Researcher: How does a binder grip a surface where charged side chains, which are costly to strip of water, lie among aromatic and aliphatic ones? That is the problem at this site on an organic solvent tolerance-like N-terminal domain-containing protein from Bacteroidota.

The target is: MKRKLTFLLGLLLCYSLFSKSQTLTSAHFRISDREKGIRSVELNINNTIIIGLNSQGDISYIEEAEGALPDYTSDLEYTDDGGSKLIANQKIEYYDHFDDNKSGKVKWIGGIKIDYNDNFDIHDPKGKIKSIGNIQIKYNNAFDIHDKSGTMKSIGPIQIKYNNVFDIHDPADKVKSIGNVKITYFNAFDAQRLFGKIKSIKGNSKKIYVTK

The starting nanobody is: AVQLQASGGGFVQPGGSLRLSCAASGFVFSLYSMGWFRQAPGKEREFVSAISKGGGKTYYADSVKGRFTISRDNSKNTVYLQMNSLRAEDTATYYCAAGFSLSGFMSSDNEDLWWGQGTQVTVSS

The predicted pose of the binder on its target:
């Protein structure tokens, strides 16, 4: 018990020393009756910046959060990546051609650095977001033998779990939990027309919301 | 089922005012951004205004800035559009919509929005 408490105190101290610039205020995950995995996630950082990730884990939008300061100069920085509109009053900077593995990807959103897995991240999906500031994004890989490689494993402290080979009656590869939020599906014991549809989502909180 | 019911439209003289309301049900209202679109006969639906989940951030089409004000009351599951200094070109059917993100209202592809039934606004002398 003292070792676990000492270890927890050590983790808390490291968090305090490192994380002063970026705090995950909340995360809103969307899932689907039809699709496997996460449909999208909206990350609220420091209650000032919202970063939206699509089903591929790529940035699809950047918005002001509720706590962002008013910008009376009225100039909104607008980036059109593949037809998406970005709404931010923050300076957005990109990796240049000297960063071959990351060239053209978002590098900075204000003071928040975005980093990506590259060729030296040999166990991780190349080109996927590695971190948003101090918030680490991890993916299932070949060592996660019961999980589909390339699926999102965690966002900071939020662990993401999927139905696997041991969930023999459940729809394969669908999201089973996100942090403390539990998701259940109509399964092999239910009517065939319902199989794979979301049955319940339990444990939502201010910090972690999961909806369809 | 998601339901969005817009009301408050009508006939008004140029320079007049109207307040639109949109009552929402069937979803957790406070987790979604809300917005207004309008469509005049023979024209494409156009963005008018959007408001963040908590109400702290608002956005407007250039054609309505300074004249229209969007607001929301999460305790009543209702979004409002206060329309002042109305002009003939504001004549349209106004639709409220709900979306996961504010970006969905301002993109050319509004496919992830839930749409309500419209209310007619006619500005004529």
């Amino acid at each position: 018990m003292k070792r676990k408490l000492t270890f927890l105190l050590g983790l808390l101290l490291c968090y305090s020393l490192f994380s002063k610039s970026q705090t995950l205020t909340s995360a809103h995950f969307r899932i689907s009756d039809r699709e496997k995995g996460i449909r999208s996630v909206e990350l609220n950082i420091n209650n000032t910046i919202i970063i939206g990730l699509n089903s591929q884990g790529d940035i699809s939008y950047i918005e002001e959060a509720e706590g962002a300061l008013p910008d009376y100069t009225s100039d909104l920085e607008y980036t059109d990546d593949g037809g998406s509109k970005l709404i931010a009053n923050q300076k957005i900077e990109y990796y240049d051609h000297f960063d071959d593995n990351k060239s053209g990807k978002v590098k900075w959103i204000g003071g928040i650095k975005i980093d990506y897995n590259d060729n030296f991240d040999i166990h991780d999906p190349k080109g996927k977001i590695k971190s948003i500031g101090n918030i680490q994004i991890k993916y299932n890989n070949a060592f996660d033998i019961h999980d589909k490689s390339g699926t999102m494993k965690s966002i900071g402290p939020i662990q993401i779990k999927y139905n696997n080979v041991f969930d023999i009656h459940d729809p394969a590869d669908k999201v089973k939990s996100i942090g403390n939020v539990k998701i259940t599906y109509f399964n092999a014991f239910d009517a065939q027309r319902l199989f794979g549809k979301i049955k319940s989502i339990k444990g939502n909180s201010k910090k972690i919301y999961v909806t369809k | 089922a998601v339901q969005l019911q817009a009301s408050g439209g009508g006939f008004v003289q140029p320079g007049g005012s109207l307040r639109l309301s949109c009552a929402a049900s069937g979803f957790v209202f406070s987790l979604y951004s809300m917005g207004w679109f309008r469509q005049a006969p023979g024209k494409e639906r156009e963005f008018v205004s959007a408001i963040s989940k908590g109400g702290g951030k608002t956005y407007y089409a250039d054609s309505v800035k300074g004249r229209f004000t969007i607001s929301r009351d999460n305790s009543k599951n209702t979004v409002y559009l206060q329309m002042n200094s109305l002009r003939a070109e504001d004549t349209a059917t106004y639709y409220c919509a709900a979306g996961f993100s504010l970006s969905g209202f301002m993109s050319s592809d509004n496919e992830d929005l839930w749409w309500g039934q419209g209310t007619q606004v006619t500005v004529s002398s």

Modeller: All structures and binding outcomes here are computational estimates, and none has been measured. Numbering runs sequentially along each chain, without an antibody scheme. Each variant is built on the incumbent, the best design so far, and compared with it.

Researcher: With S101G in the binder, is binding tightened or loosened?

Modeller: Loosened, by the prediction. S101 in CDR3 rests against Y61 on a target strand, and the glycine variant has no reliable placement. Glycine may both lose that contact and slacken the loop. Serine stays.

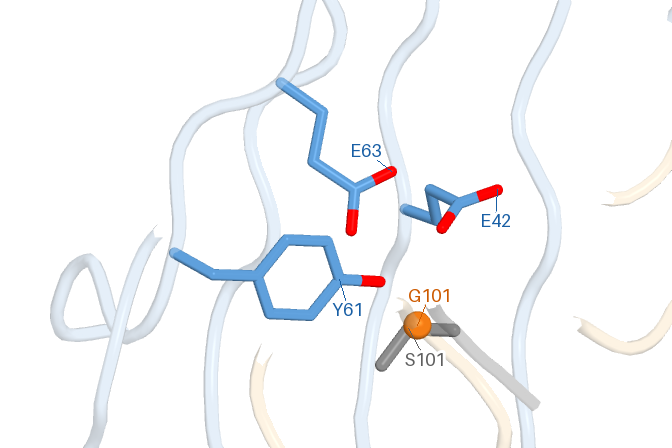
S101G near target E42, Y61 and E63, with the old side chain gray, the new orange and target residues blue. Throughout, dashed lines are the polar contacts of just the one model drawn; a bond that most other predictions lack is treated as absent in the text.

Researcher: Does the variant with G56E and S101G bind less well than the incumbent?

Modeller: Yes, far less well in the model, so neither is kept. G56 in CDR2 makes a backbone hydrogen bond to E66 in a target loop. The variant's contacts are uncertain, but an acid beside E66 could add repulsion to the cost of S101G.

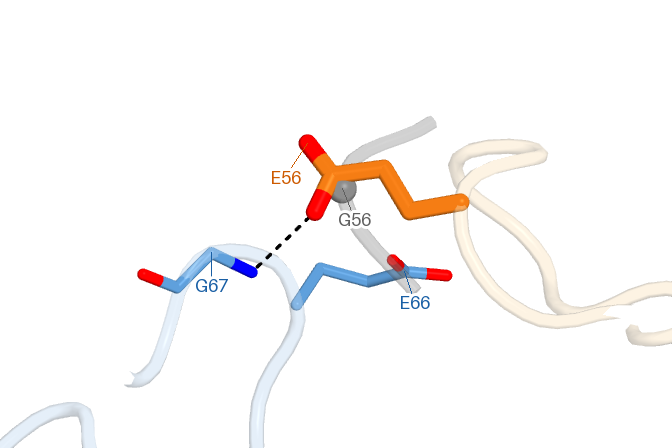
G56E beside target E66 and G67.

Researcher: Is the variant with G54Q and S103A a stronger binder?

Modeller: Yes, it is predicted to be stronger, and both replacements carry forward. Q54 in CDR2 keeps glycine's backbone hydrogen bond to target E66 and adds packing there, while binder K53 gains a backbone bond to E66. In CDR3, A103 gives up serine's side-chain bond to target E63, keeps the backbone bond and the Y61 contact, and reaches target K85. Neither replacement can be credited alone.

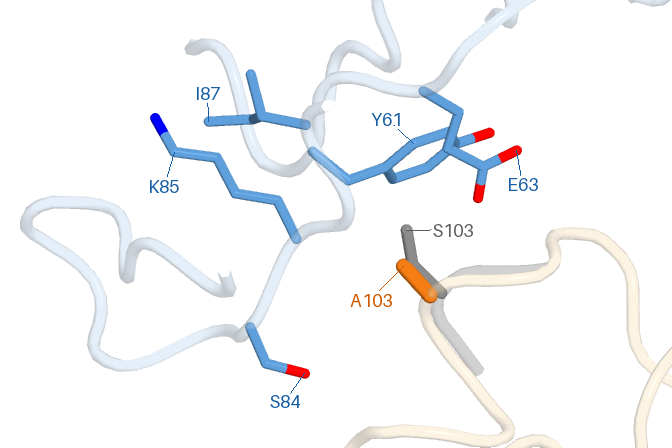
S103A among target Y61, E63, K85 and I87.

Researcher: What happens to binding when the binder carries L31D and S33T?

Modeller: Predicted binding improves, making this the incumbent. In CDR1, L31 lies against target Y209. D31 touches both H28 and Y209 and hydrogen-bonds to the tyrosine, which leucine's side chain cannot do. Position 33 has no persistent target contact either way. Elsewhere, binder L102 gains packing against target E63 and I87.

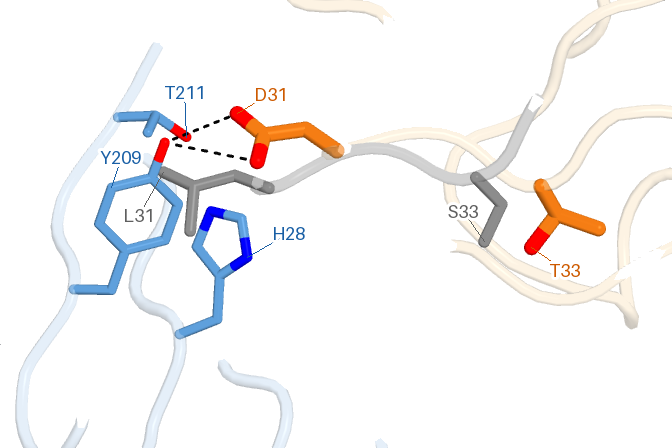
L31D and S33T with target H28, Y209 and T211.

Researcher: What is the expected outcome of G56E alone?

Modeller: Binding is likely to be severely impaired, so glycine stays. The model cannot place this variant with confidence. Where G56 offers its backbone to target E66, glutamate would bring bulk and a like charge.

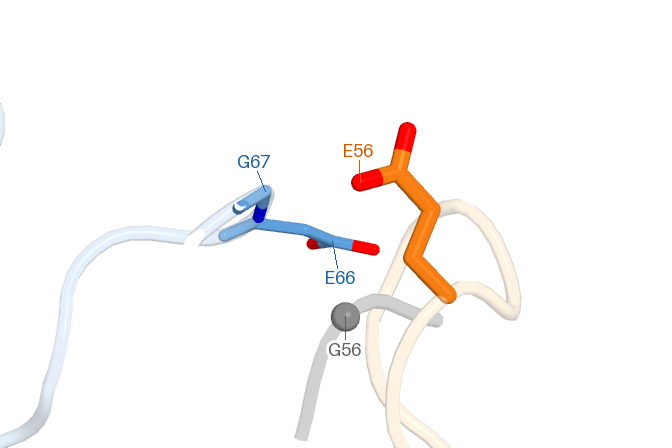
G56E next to target E66 and G67.

Researcher: Which way does binding move with G55F and T58I?

Modeller: Sharply downward in the prediction, and both are dropped. In CDR2, G55 only grazes target E66, and T58 has no lasting target contact. The variant's position is unresolved, so contacts don't explain the loss. A disturbed loop shape is one possibility.

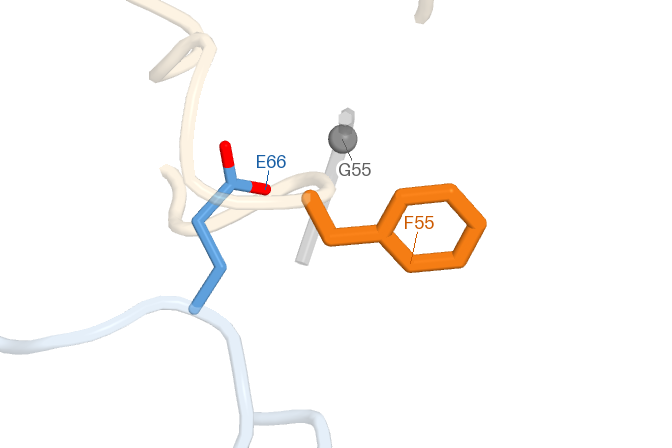
G55F near target E66, with the variant laid onto the earlier design's pose.

Researcher: Do G56S and F100L tighten or loosen binding?

Modeller: They loosen it greatly, by the look of the model. S56 keeps the backbone bond to target E66 and adds a side-chain bond. In CDR3, however, F100 spans target H28, R30 and E42, whereas leucine reaches only R30. Binder D31 gains a backbone bond to R30, but binder K53 comes near that like charge, and L102 loses target I87. Losing the broad ring may matter, though the replacements aren't separated. The incumbent stands.

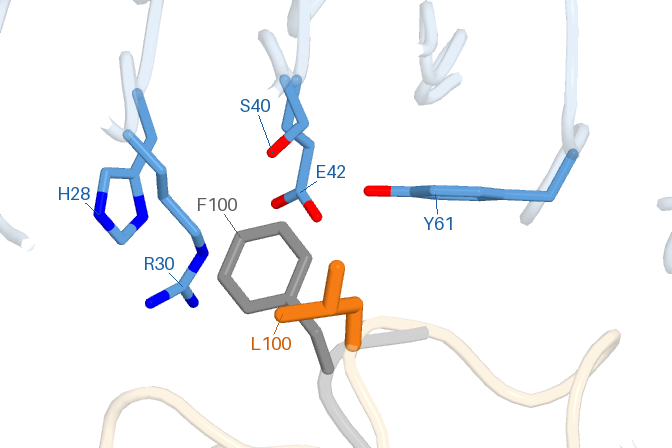
F100L facing target H28, R30 and E42.

Researcher: Does the variant with G55I and F100V bind less well?

Modeller: Yes, its computed binding is far weaker, and it is set aside without a trustworthy pose. Valine is probably too short to cover the target patch under F100, and branched isoleucine may strain the glycine-rich loop beside target E66. Either could be responsible.

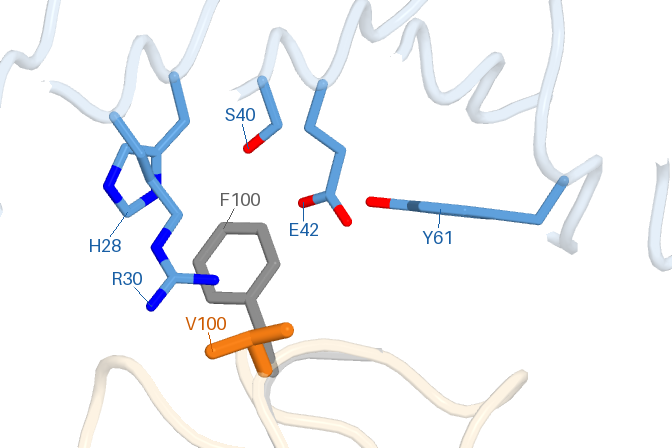
F100V near target H28, R30 and E42, with the variant laid onto the earlier design's pose.

Researcher: Is the D31L variant a stronger binder?

Modeller: No, it is predicted to be much weaker. Leucine still touches target Y209 but loses the hydrogen bond and the H28 contact. Binder V28 picks up Y209, while binder S107 loses target K85. This reversal isolates position 31 and suggests that these polar rings prefer a hydrogen-bonding partner. Aspartate stays.

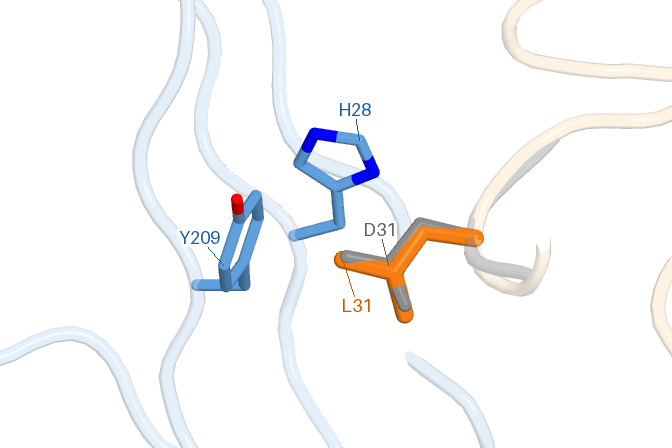
D31L beside target H28 and Y209, with the old binder laid onto the new pose.

Researcher: What happens when this incumbent carries S101G?

Modeller: Modelled binding deteriorates badly, so serine remains. S101 still leans on target Y61, and with glycine no dependable arrangement emerges. Extra flexibility might unsettle binder L102 and A103, whose backbones bond to target E63.

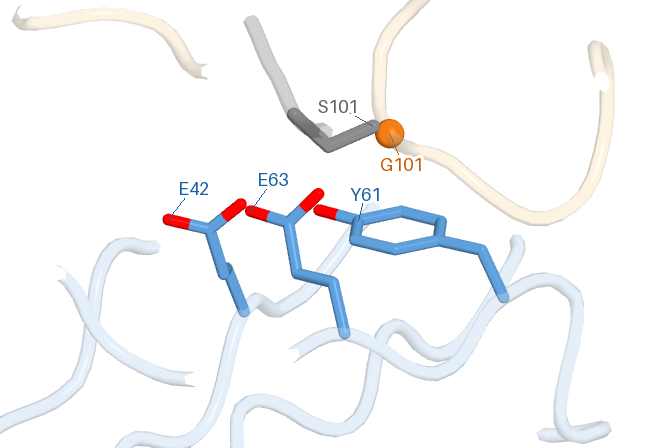
S101G with target E42, Y61 and E63.

Researcher: What should we expect from Q54T with L102F?

Modeller: Binding is expected to be heavily impaired, and neither is retained. Q54 lies against target E66, while L102 in CDR3 fits against target E63, L76 and I87. The new contacts are uncertain. Phenylalanine might crowd that patch, or branched threonine might distort CDR2.

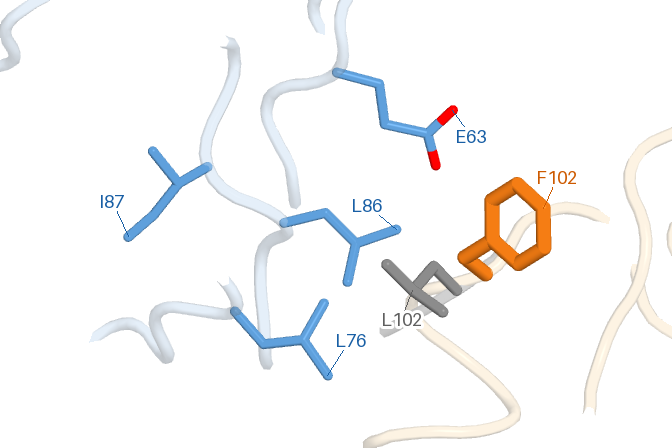
L102F among target E63, L76, L86 and I87.

Researcher: For Y32F, what is the direction of any change?

Modeller: Steeply downward, as computed, with no convincing pose. Y32 in CDR1 hydrogen-bonds to target T211 in the starting design but merely brushes target R30 in the incumbent. Its present contacts don't explain why removing the hydroxyl costs so much. Tyrosine stays.

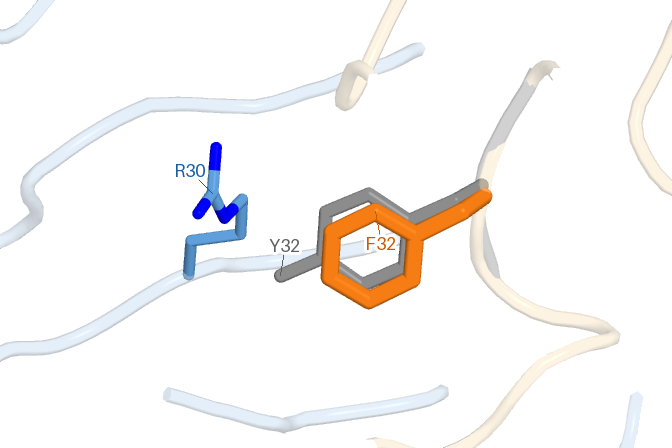
Y32F near target R30, with the variant laid onto the earlier design's pose.

Researcher: With G55Y, is binding tighter or looser?

Modeller: Much looser, the model suggests, and the variant cannot be placed reliably. G55 hardly meets target E66, so its value may lie in backbone angles or tight spacing that a large side chain cannot accommodate. Glycine is kept.

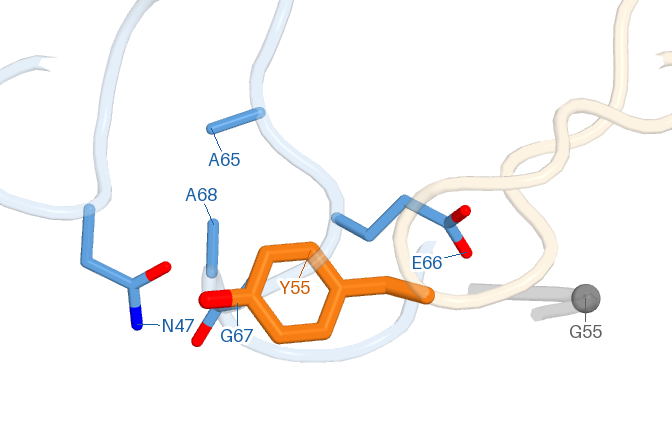
G55Y near target N47, A65, E66 and A68, with the variant laid onto the earlier design's pose.

Researcher: Does Q54R bind less well than the incumbent?

Modeller: Yes, less well in the prediction, so glutamine stays. Arginine preserves the backbone bond and packing with target E66 but forms no salt bridge. The contacts leave the decline unexplained, though a nearby opposite charge evidently guarantees no gain.

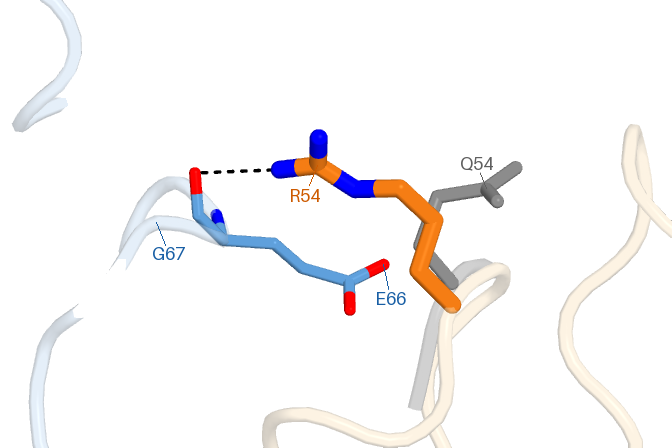
Q54R beside target E66 and G67.

Researcher: Is the T33S variant a stronger binder?

Modeller: Yes, stronger as modelled, and it becomes the incumbent. Neither residue steadily touches the target, so the effect is presumably indirect. Binder K57 gains packing against target E66 and loses its salt bridge to E64, while binder L102 loses packing against target E63 and I87. Those shifts don't readily account for the gain.

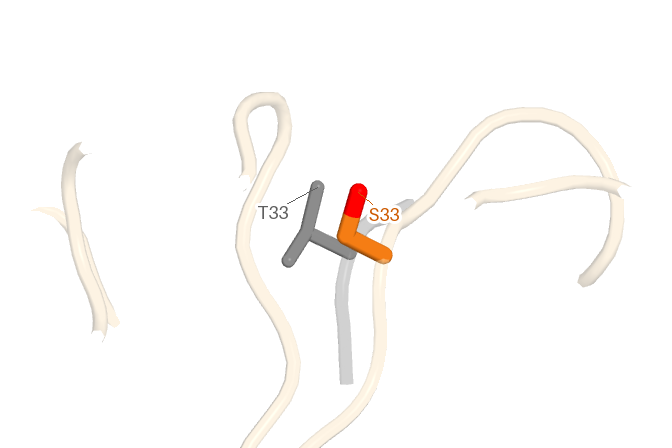
T33S, with no target residue close enough to be drawn.

Researcher: What happens with G56E and S101G on this background?

Modeller: Predicted binding deteriorates greatly, and both are discarded. No credible pose is available, but the pair probably disturbs both CDR2's approach to target E66 and CDR3's seat on target Y61.

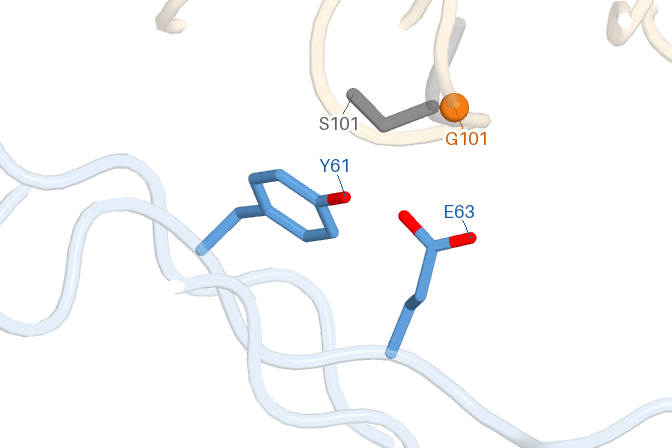
S101G near target Y61 and E63, with the variant laid onto the earlier design's pose.

Researcher: And the expected outcome of G56E by itself here?

Modeller: Likely far poorer binding, so the incumbent holds. E56 keeps the backbone bond to target E66, presses against it and hydrogen-bonds to the backbone of target G67. But the acids now sit close together, the pose shifts, and binder K57 loses its packing against target E66 and A68 and its bond to A68's backbone. Repulsion and displacement plausibly outweigh the added contacts.

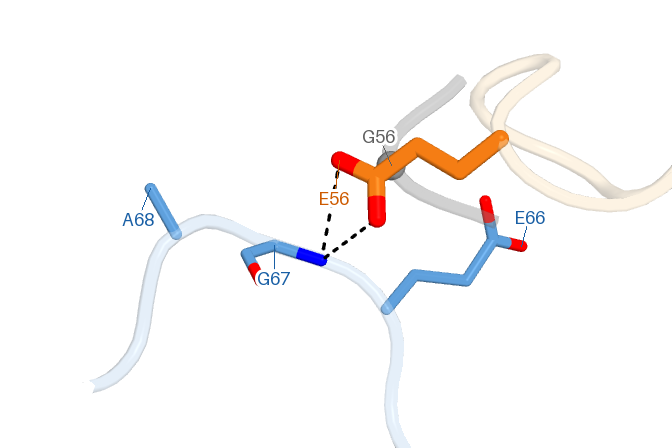
G56E with target E66, G67 and A68.

Researcher: Which way does binding go with Y32F and G56E together?

Modeller: Far downward in the prediction, and neither is adopted. Y32 has no stable target contact here, and F32 only skims target R30. E56 again bonds to target G67 while crowding E66 with a like charge. Binder K57 regains its salt bridge to target E64 but loses its hold on E66 and A68, much as with G56E alone.

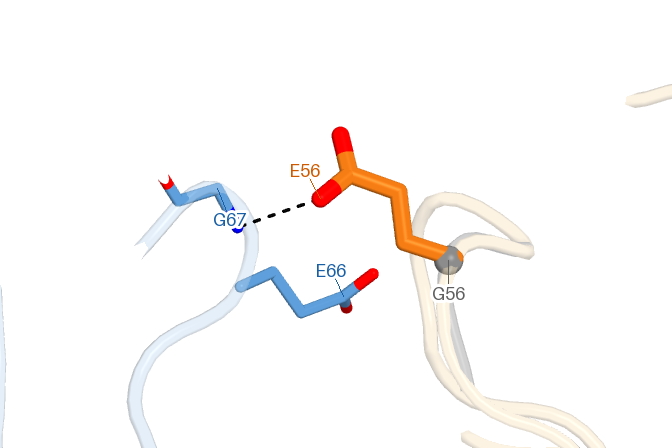
G56E beside target E66 and G67, with the old binder laid onto the new pose.

Researcher: Which design ranks best overall?

Modeller: The one carrying L31D, G54Q and S103A, with position 33 back at serine. Its predicted binding is far better than the starting design's, and its interface is modelled with moderate confidence.

Its sequence is: AVQLQASGGGFVQPGGSLRLSCAASGFVFSDYSMGWFRQAPGKEREFVSAISKQGGKTYYADSVKGRFTISRDNSKNTVYLQMNSLRAEDTATYYCAAGFSLAGFMSSDNEDLWWGQGTQVTVSS

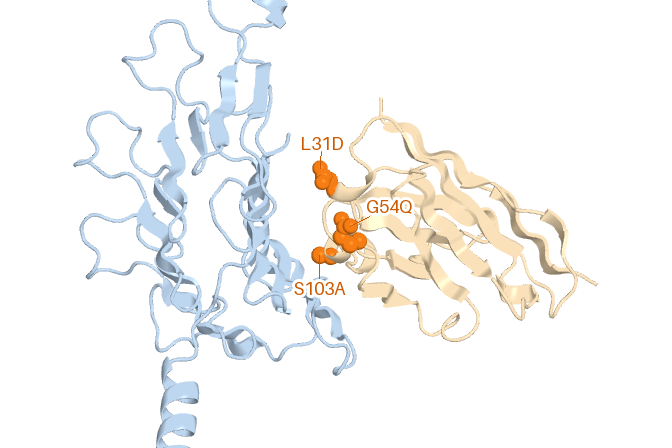
The final complex, with the target pale blue, the binder pale orange and side chains that differ from the start as orange spheres.

Researcher: What does this target want from a binder?

Modeller: In CDR1, the predictions favor a hydrogen-bonding aspartate at 31 against target H28 and Y209, with tyrosine at 32 and serine at 33. In CDR2, they favor surrounding target E66 with hydrogen bonds from binder S52 and the backbones of K53, Q54 and G56, while K53 pairs with target E42 and K57 holds target A68.

In CDR3, the favored design lays aromatic F100 across target H28, R30 and E42, sets small S101 and A103 against target Y61, and offers the backbones of 102 and 103 to target E63. Binder M106 covers the target's hydrophobic L76 and I87, and binder D109 pairs with target K85. The preferences at 100, 102 and 103 rest only on paired replacements.

The predictions disfavor leucine at 31, phenylalanine at 32, arginine at 54 and glycine at 101. They also favor leaving 55 and 56 as glycine, keeping bulk and negative charge away from the target's acidic loop.